The binder sits over a mostly oily patch of the target, where leucine, isoleucine and alanine side chains on two helices lie beside a strand edge and a few short loops. Small polar residues and an exposed aspartate break up the grease, so a good partner needs both hydrophobic cover and a few well-placed polar groups. The target is a bacterial DUF5659 domain-containing protein.

Target sequence: MIKTFQTLDLYLSAFLSLQGISPNLKINGNKVVFLFDASDQLYKLLADFNSNISIPVTDFCTAIKILRGQMITMRGQR

The binder is a nanobody, which meets its target mainly through three loops, CDR1, CDR2 and CDR3. Its residues are numbered straight along the chain, not by an antibody scheme.

Starting binder: EVQLVESGGGLVQAGGFLRLSCELRGSNFLLAAMAWFRQAPGKEREFVAGMFLRTTYAEFVKGRFTISRDNAKSTVYLQMSSLKPEDTAIYFCARGRAYRNLDDPSSMQYWGRGTQVTVSS

Here is the predicted structure of the unmutated complex.
Amino acid sequence: MIKTFQTLDLYLSAFLSLQGISPNLKINGNKVVFLFDASDQLYKLLADFNSNISIPVTDFCTAIKILRGQMITMRGQR
Amino acid sequence: EVQLVESGGGLVQAGGFLRLSCELRGSNFLLAAMAWFRQAPGKEREFVAGMFLRTTYAEFVKGRFTISRDNAKSTVYLQMSSLKPEDTAIYFCARGRAYRNLDDPSSMQYWGRGTQVTVSS
């Protein structure tokens, strides 16, 4: 049985995507939720995110734009 | 279970073209780091092209092959043109562990079974 980690946080989700953990997006009511498979790797990355680590800023911004675009697409297909 | 399903290989004459496809099943494709490798008989598996936020190509294929993706179909493509007999190999699709080192086979988390490309003179 695989547990899932869910979040509404676009920035966290973009960070996780850069680190190789791809999100699934789901509509819950009028909100888009980002879903990830829970794992030891995920929890280590959550700690990294909260520790203000360095990442390639342009890549991070690009990942944010892609996820935001997908959110808009899903809300339009409701 | 994660699966990578390649298709589009075959026999083609020199100077011809092919489009390889690779569908990712059982894992999220959005922002997945994807790569193509190839292996000729008696040689090591070598990097061809990779794609995450931007594309990277091995020097020998730059200008002849193009990697692209279709997120709606969970599919990555390799458009191959100006094919040469030395391009004859099994082409493998792979999914990377992270956005870096897409040219390193040890950085790949999942591999497809490969699709044969044969270029006749």

Every structure and every outcome here is a model's prediction; none is an experimental result. On the target, the helices supply S17, L18, Q19, D59, T62, A63, I66, L67 and Q70, the strands supply residues such as N24, L35 and F36, and the loops add G20, S22, P23 and P56. The starting binder has no reliable modelled pose, so the contacts of its own residues are unknown. It serves as the current lead until something is predicted to beat it.

The opening round pairs two CDR1 mutations, N28G and L31M. Quick pass on the pair: it seems binding-neutral in the model, and the lead stays as it is. Glycine removes a polar side chain, while methionine keeps position 31 hydrophobic but more flexible. Neither version has a trustworthy pose, so no contact explains the tie.

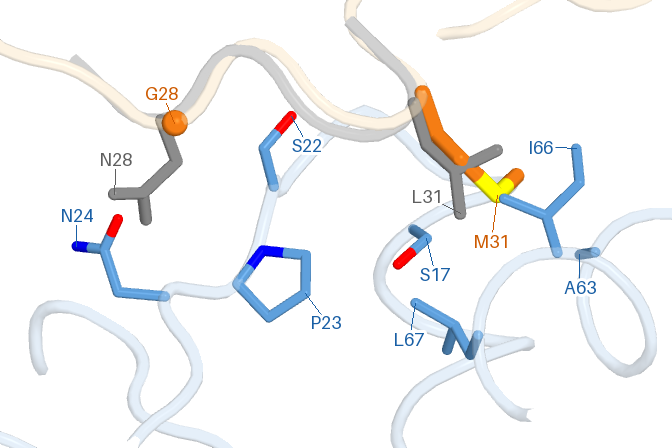
Close-up of the binder mutations L31M and N28G (old side chains gray, new ones orange) near target residues S17, S22, P23, N24, A63, I66 and L67 (blue). The close-ups each come from a single predicted structure, whose polar contacts are dashed; some don't hold up in repeat predictions, and the text doesn't count them.

Next come L31Q in CDR1 and Y99F in CDR3. Against the target, this form is predicted to perform worse than the current lead, which is kept. Glutamine puts a polar amide where leucine was, and phenylalanine drops the tyrosine hydroxyl. Either loss could matter, but without a dependable pose before or after, the model does not say which.

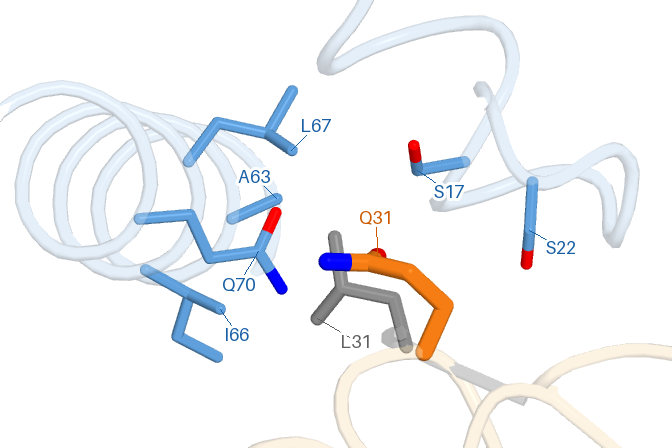
Close-up of the binder mutation L31Q, with target residues S17, S22, A63, I66, L67 and Q70.

The following round changes L53K in CDR2 and R97Y in CDR3. Summary for the pair: a predicted setback, not carried forward. Lysine swaps a greasy side chain for a charged one, and tyrosine swaps a charge for an aromatic ring. The interface is unresolved in both versions, so the cause stays open.

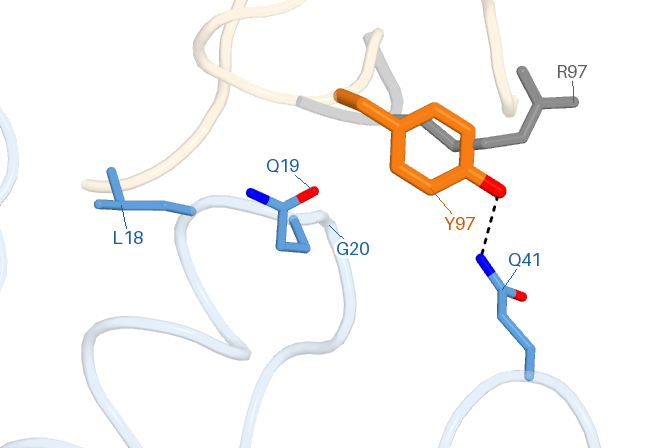
Close-up of the binder mutation R97Y, the old binder laid onto the new pose, with target residues L18, Q19, G20 and Q41.

Now L31E in CDR1 joins L53V in CDR2. If both are applied to the binder, predicted binding goes down, and the lead is unchanged. Valine is only a trimmed hydrophobic, whereas glutamate brings a negative charge. The charge is the more drastic change and may be the costlier one, though no reliable contacts back that up.

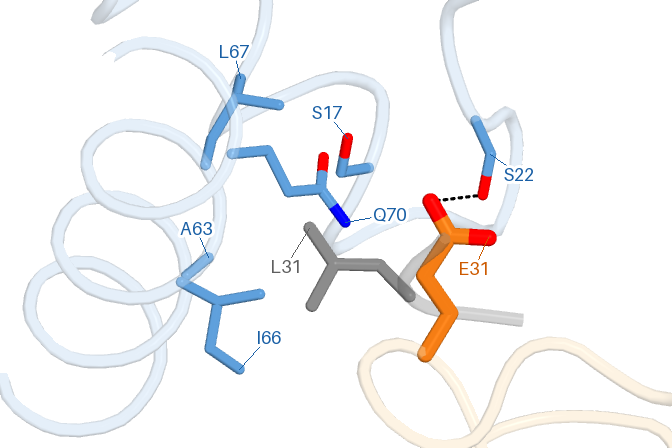
Close-up of the binder mutation L31E, with target residues S17, S22, A63, I66, L67 and Q70.

L31M returns, this time with L53E in CDR2. Quick pass on the combination: it seems to hurt binding in the model, and it is dropped. L31M was part of a neutral pair earlier, which makes the acidic side chain at 53 the likelier problem. That is an inference across different pairs, not an isolated test, and no confident contacts are available to check it.

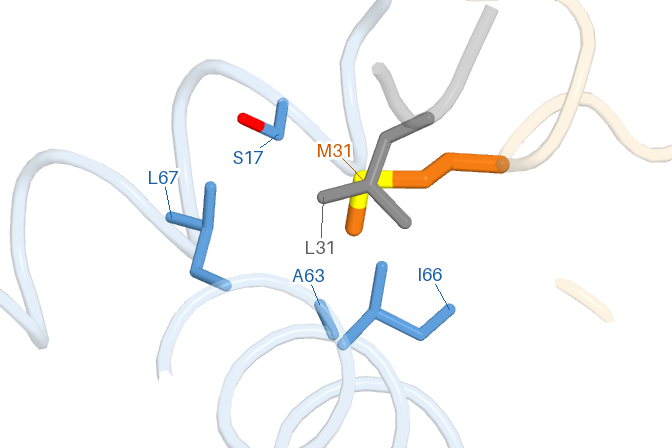
Close-up of the binder mutation L31M, with target residues S17, A63, I66 and L67.

The next pair is L53Y in CDR2 and R95K in CDR3. Against the target, it is predicted to perform on a par with the current lead, so nothing changes. Tyrosine is larger than leucine but still offers a broad nonpolar face, and lysine keeps arginine's positive charge. Such mild chemistry fits a tie, although the pose remains uncertain.

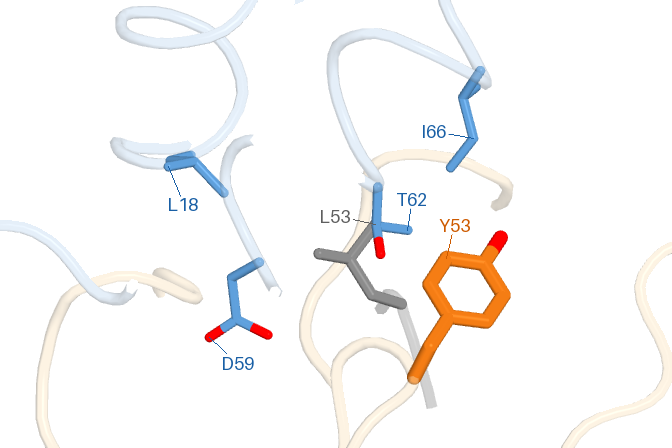
Close-up of the binder mutation L53Y, with target residues L18, D59, T62 and I66.

L53P in CDR2 and Y99L in CDR3 follow. Summary for the pair: a setback, by prediction, and the lead stands. Proline stiffens the backbone, and leucine removes both the ring and the hydroxyl of tyrosine. Y99 has now been replaced twice, each time in a pair that ranks lower, but neither pair isolates it and neither has a clear pose.

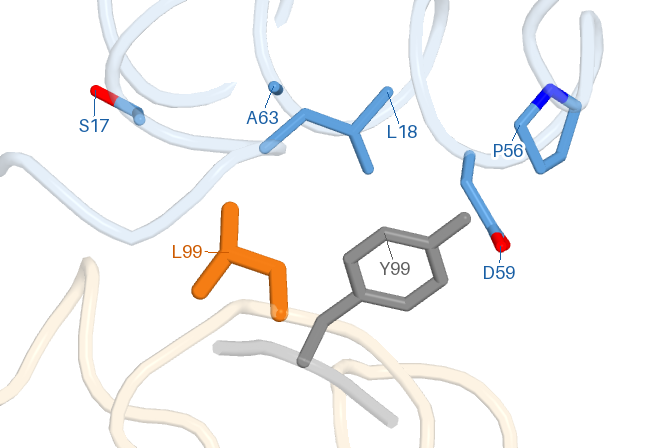
Close-up of the binder mutation Y99L, with target residues S17, L18, P56, D59 and A63.

Two CDR1 residues then grow at once, through L30W and A32Y. If they are applied to the binder, binding is expected to go down, and they are set aside. Both mutations add a large aromatic ring, so crowding is a fair guess. It is only a guess, because the modelled contacts are not dependable on either side of the change.

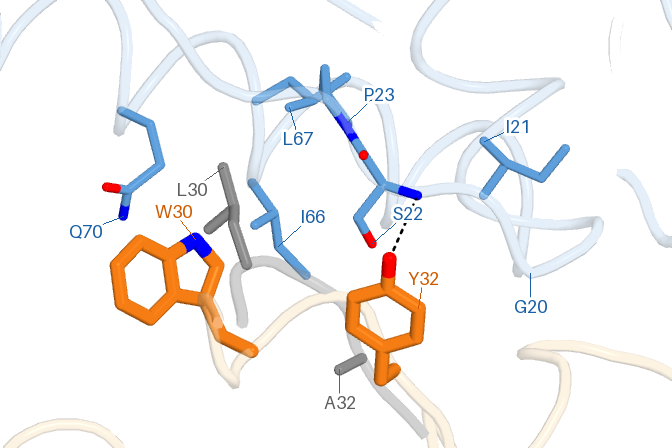
Close-up of the binder mutations L30W and A32Y, with target residues G20, I21, S22, P23, I66, L67 and Q70.

CDR1 changes again with N28Y and A33Q. Quick pass on the pair: it seems to help binding in the model, and it becomes the current lead. A usable pose now appears. Y28 lies against the target's S22, P23, N24 and F36, and its backbone hydrogen-bonds to S22. Q33 makes only light contact with S17, L18 and G20. An aromatic ring probably suits the surface around P23 and F36 better than asparagine does, but the two mutations are not separated.

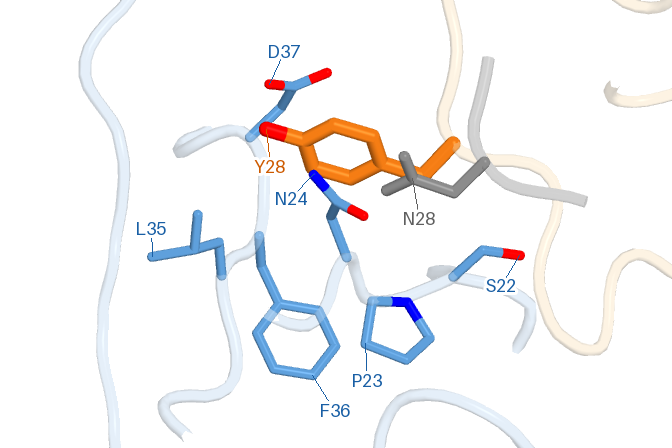
Close-up of the binder mutation N28Y, with target residues S22, P23, N24, L35, F36 and D37.

With contacts now visible, the next round tries L53V in CDR2 and A98R in CDR3. Against the target, this form is predicted to do about as well as the current lead, which is retained. V53 still covers D59, T62 and A63, as L53 does, and also reaches I66. R98 rests on Q19, where A98 only grazes L18, Q19 and G20. Q33 gains a hydrogen bond to the backbone of S17, and F52 touches S17. These extra contacts do not lift the ranking, a reminder that more contacts need not mean a better design.

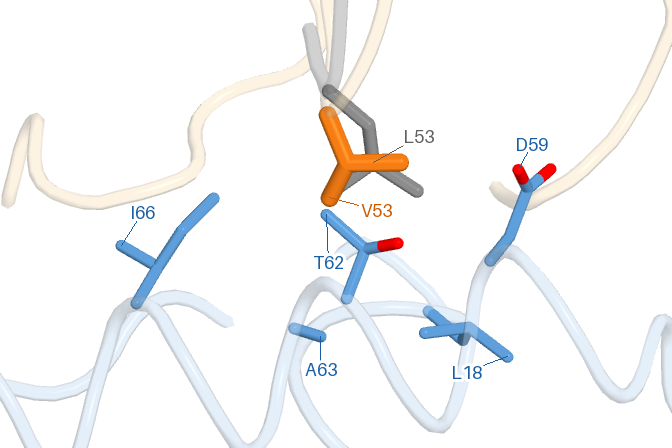
Close-up of the binder mutation L53V, with target residues L18, D59, T62, A63 and I66.

A32M in CDR1 is then combined with L53G in CDR2. Summary for the pair: a large predicted setback, and it is not kept. In the lead, the backbone of A32 hydrogen-bonds to S22, while L53 covers D59, T62 and A63. The variant has no reliable pose. Glycine has no side chain to replace leucine's cover, which probably contributes, while the share due to methionine is unknown.

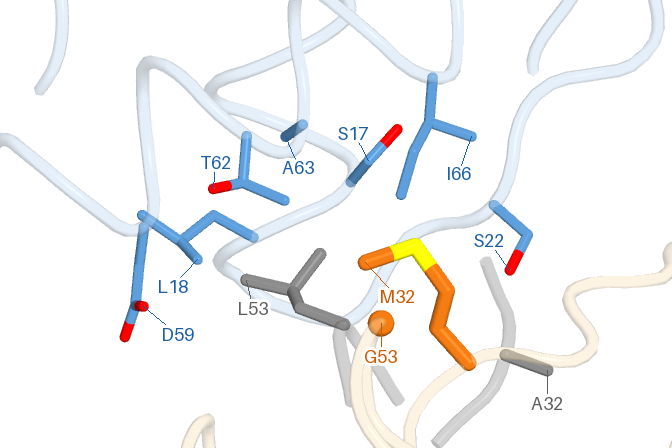
Close-up of the binder mutations L53G and A32M, the variant laid onto the earlier design's pose, with target residues S17, L18, S22, D59, T62, A63 and I66.

CDR2 changes twice more, with F52Q and R54E. If both are applied, predicted binding goes down sharply, and the lead stays. F52 normally sits on L18, and R54 forms a salt bridge with D59. Glutamine is a poorer match for a leucine, and glutamate would set a negative charge against the negative D59. Both are plausible causes of the lost pose, and the pair cannot rank them.

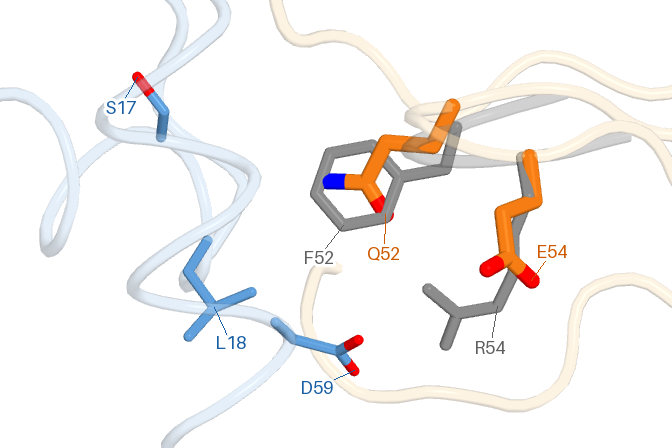
Close-up of the binder mutations F52Q and R54E, the variant laid onto the earlier design's pose, with target residues S17, L18 and D59.

F29S and L30W alter neighbouring CDR1 positions. Quick pass on them: they seem to hurt binding badly in the model, and they go no further. F29 makes only slight contact with S22, but L30 covers L67 and Q70 and its backbone hydrogen-bonds to S22. The confident pose disappears. Tryptophan is still hydrophobic, so its extra bulk is the likelier difficulty at 30, in line with the earlier pair that contained it.

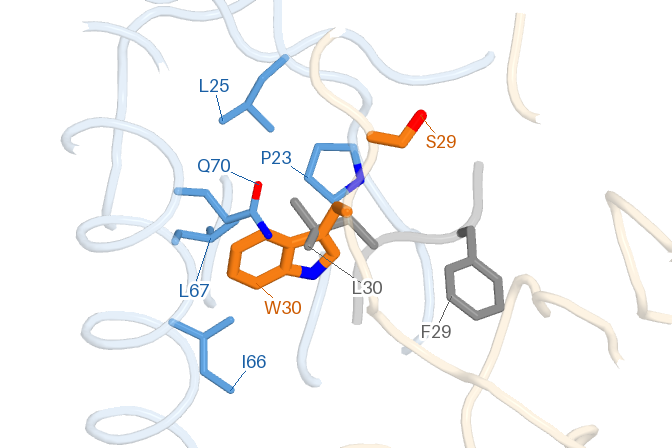
Close-up of the binder mutations L30W and F29S, with target residues P23, L25, I66, L67 and Q70.

L53R and R54K place two basic residues side by side in CDR2. Against the target, this form is predicted to perform far worse than the current lead, so it is dropped. L53's cover over D59, T62 and A63 and R54's salt bridge to D59 can no longer be modelled with confidence. Lysine keeps the positive charge at 54, so loss of charge there is not the explanation. Replacing the hydrophobic side chain at 53 may be.

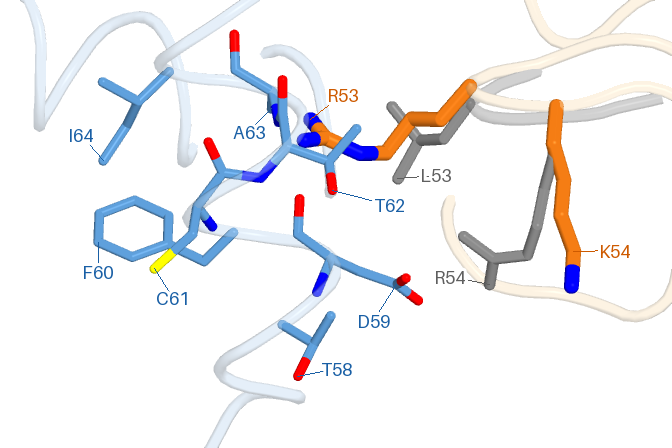
Close-up of the binder mutations L53R and R54K, the variant laid onto the earlier design's pose, with target residues T58, D59, F60, C61, T62, A63 and I64.

CDR1 is tested with two isoleucines, L31I and A32I. Summary for the pair: a large setback in the predictions, and the lead is unchanged. L31 nestles against S17, I66 and L67, and the backbone of A32 bonds to S22, but the variant yields no dependable interface. Isoleucine is as oily as leucine, so greasiness alone does not seem to be enough. Its different shape at 31, or the added bulk at 32, could be at fault.

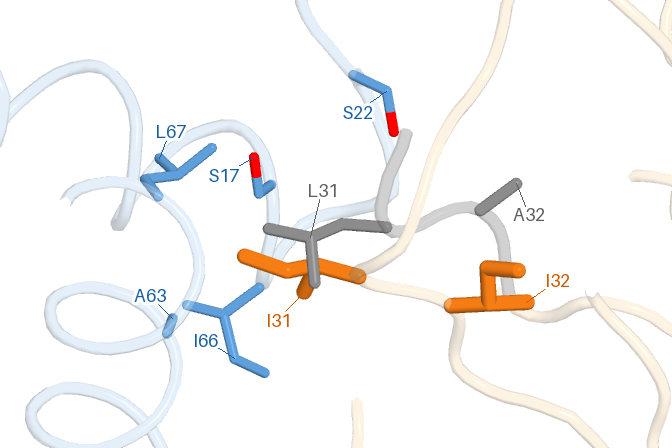
Close-up of the binder mutations L31I and A32I, with target residues S17, S22, A63, I66 and L67.

Y28D and L31S make two CDR1 residues more polar. If they are applied to the binder, binding is expected to fall a long way, and they are rejected. Y28's cover over S22, P23, N24 and F36 and L31's over S17, I66 and L67 both vanish from confident view. Aspartate and serine offer little hydrophobic surface for these neighbours, a reasonable explanation for the pair as a whole.

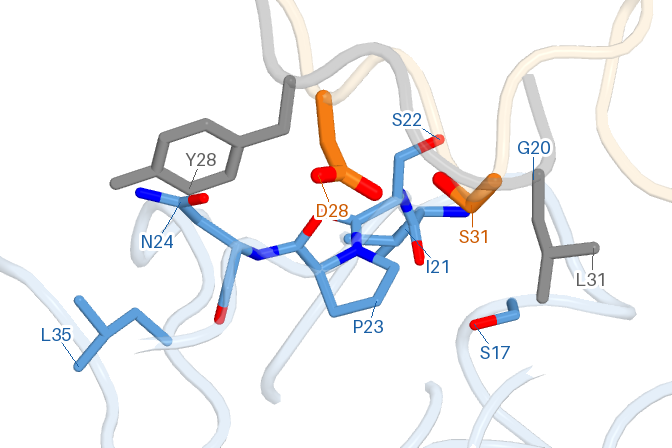
Close-up of the binder mutations Y28D and L31S, the variant laid onto the earlier design's pose, with target residues S17, G20, I21, S22, P23, N24 and L35.

L30S in CDR1 meets L53Y in CDR2. Quick pass on the two: they seem to hurt binding severely in the model, and the lead holds. L30 covers L67 and Q70, and L53 covers D59, T62 and A63, but neither replacement has a reliable pose. L53Y was in a neutral pair on the starting binder, so the small, polar serine at 30 is the stronger suspect, though not a proven one.

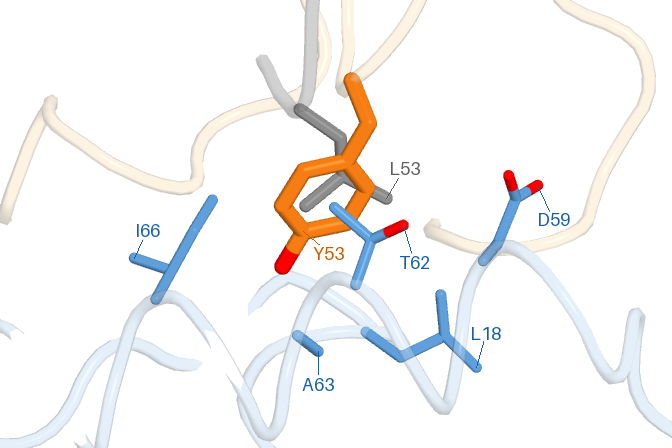
Close-up of the binder mutation L53Y, with target residues L18, D59, T62, A63 and I66.

A32L and Q33P sit next to each other in CDR1. Against the target, this form is predicted to perform worse than the current lead, which remains in place. The backbone of A32 bonds to S22, and Q33 lightly touches S17, L18 and G20. The new pose is not dependable. Leucine adds bulk and proline removes a polar amide, and either could disturb this stretch.

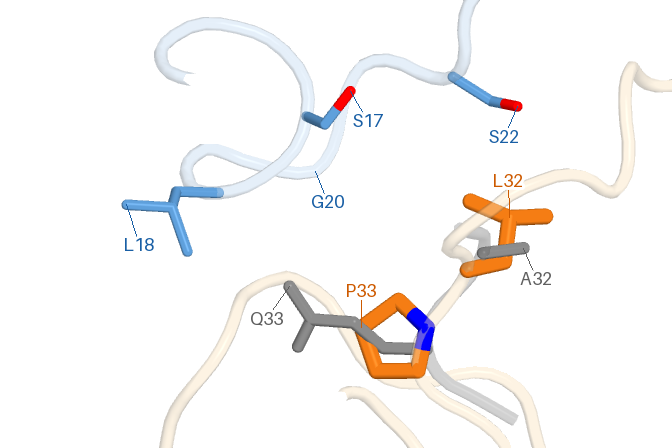
Close-up of the binder mutations A32L and Q33P, with target residues S17, L18, G20 and S22.

R95K and A98S reshape CDR3. Summary for the pair: a large predicted improvement, and it becomes the current lead. R95 hydrogen-bonds to the backbone of G20 and to S22, whereas K95 keeps only the G20 bond. S98 settles on Q19, where A98 barely makes contact, and Q33 gains a hydrogen bond to the backbone of S17. That same Q33 bond appeared in a neutral round, and R98 also reached Q19 there, so the contacts do not explain the size of the gain.

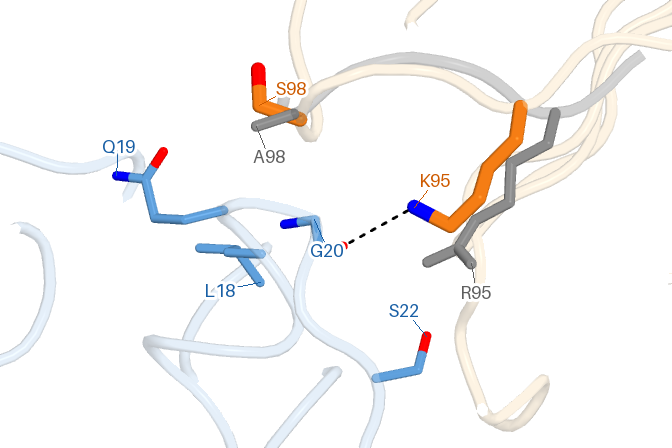
Close-up of the binder mutations A98S and R95K, with target residues L18, Q19, G20 and S22.

The best design overall therefore carries N28Y, A33Q, R95K and A98S. It is predicted to be far better than the starting binder, with moderate confidence in its modelled interface.

Final binder: EVQLVESGGGLVQAGGFLRLSCELRGSYFLLAQMAWFRQAPGKEREFVAGMFLRTTYAEFVKGRFTISRDNAKSTVYLQMSSLKPEDTAIYFCAKGRSYRNLDDPSSMQYWGRGTQVTVSS

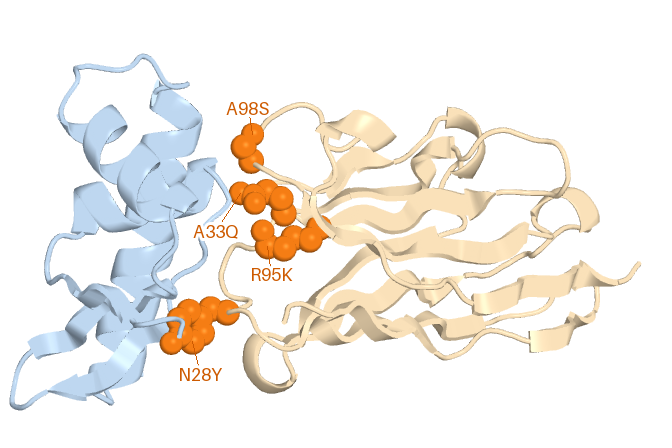
The whole final complex, target in pale blue and binder in pale orange, with the side chains that differ from the start as orange spheres.

What this target seems to want, as far as the predictions go, is a greasy CDR1 and CDR2 with polar contacts around the edge. In CDR1, the predictions favor tyrosine at 28, over S22, P23, N24, L35 and F36, and leucine at 30 and 31, facing Q70 and the S17, I66 and L67 group respectively. Serine and tryptophan at 30 both appear only in losing pairs. At 31, polar, acidic and isoleucine replacements do too, while methionine has one neutral and one losing result. Position 32 looks best left as a small alanine, since every larger side chain tried there comes with a loss. Glutamine at 33 can bond to the backbone of S17 and L18.

In CDR2, F52 on L18, L53 on D59 and T62, and R54 paired with D59 are worth keeping. Position 53 appears to accept valine or tyrosine in some pairings, but charged residues, glycine and proline there all accompany losses. At 54, even lysine sits in a losing pair, so a positive charge alone may not be enough. In CDR3, lysine at 95 and serine at 98 are favored together, and tyrosine at 99, which meets L18 and P56, is best left alone. Almost every mutation was tested alongside another, so single changes to the best design would be the most useful next step.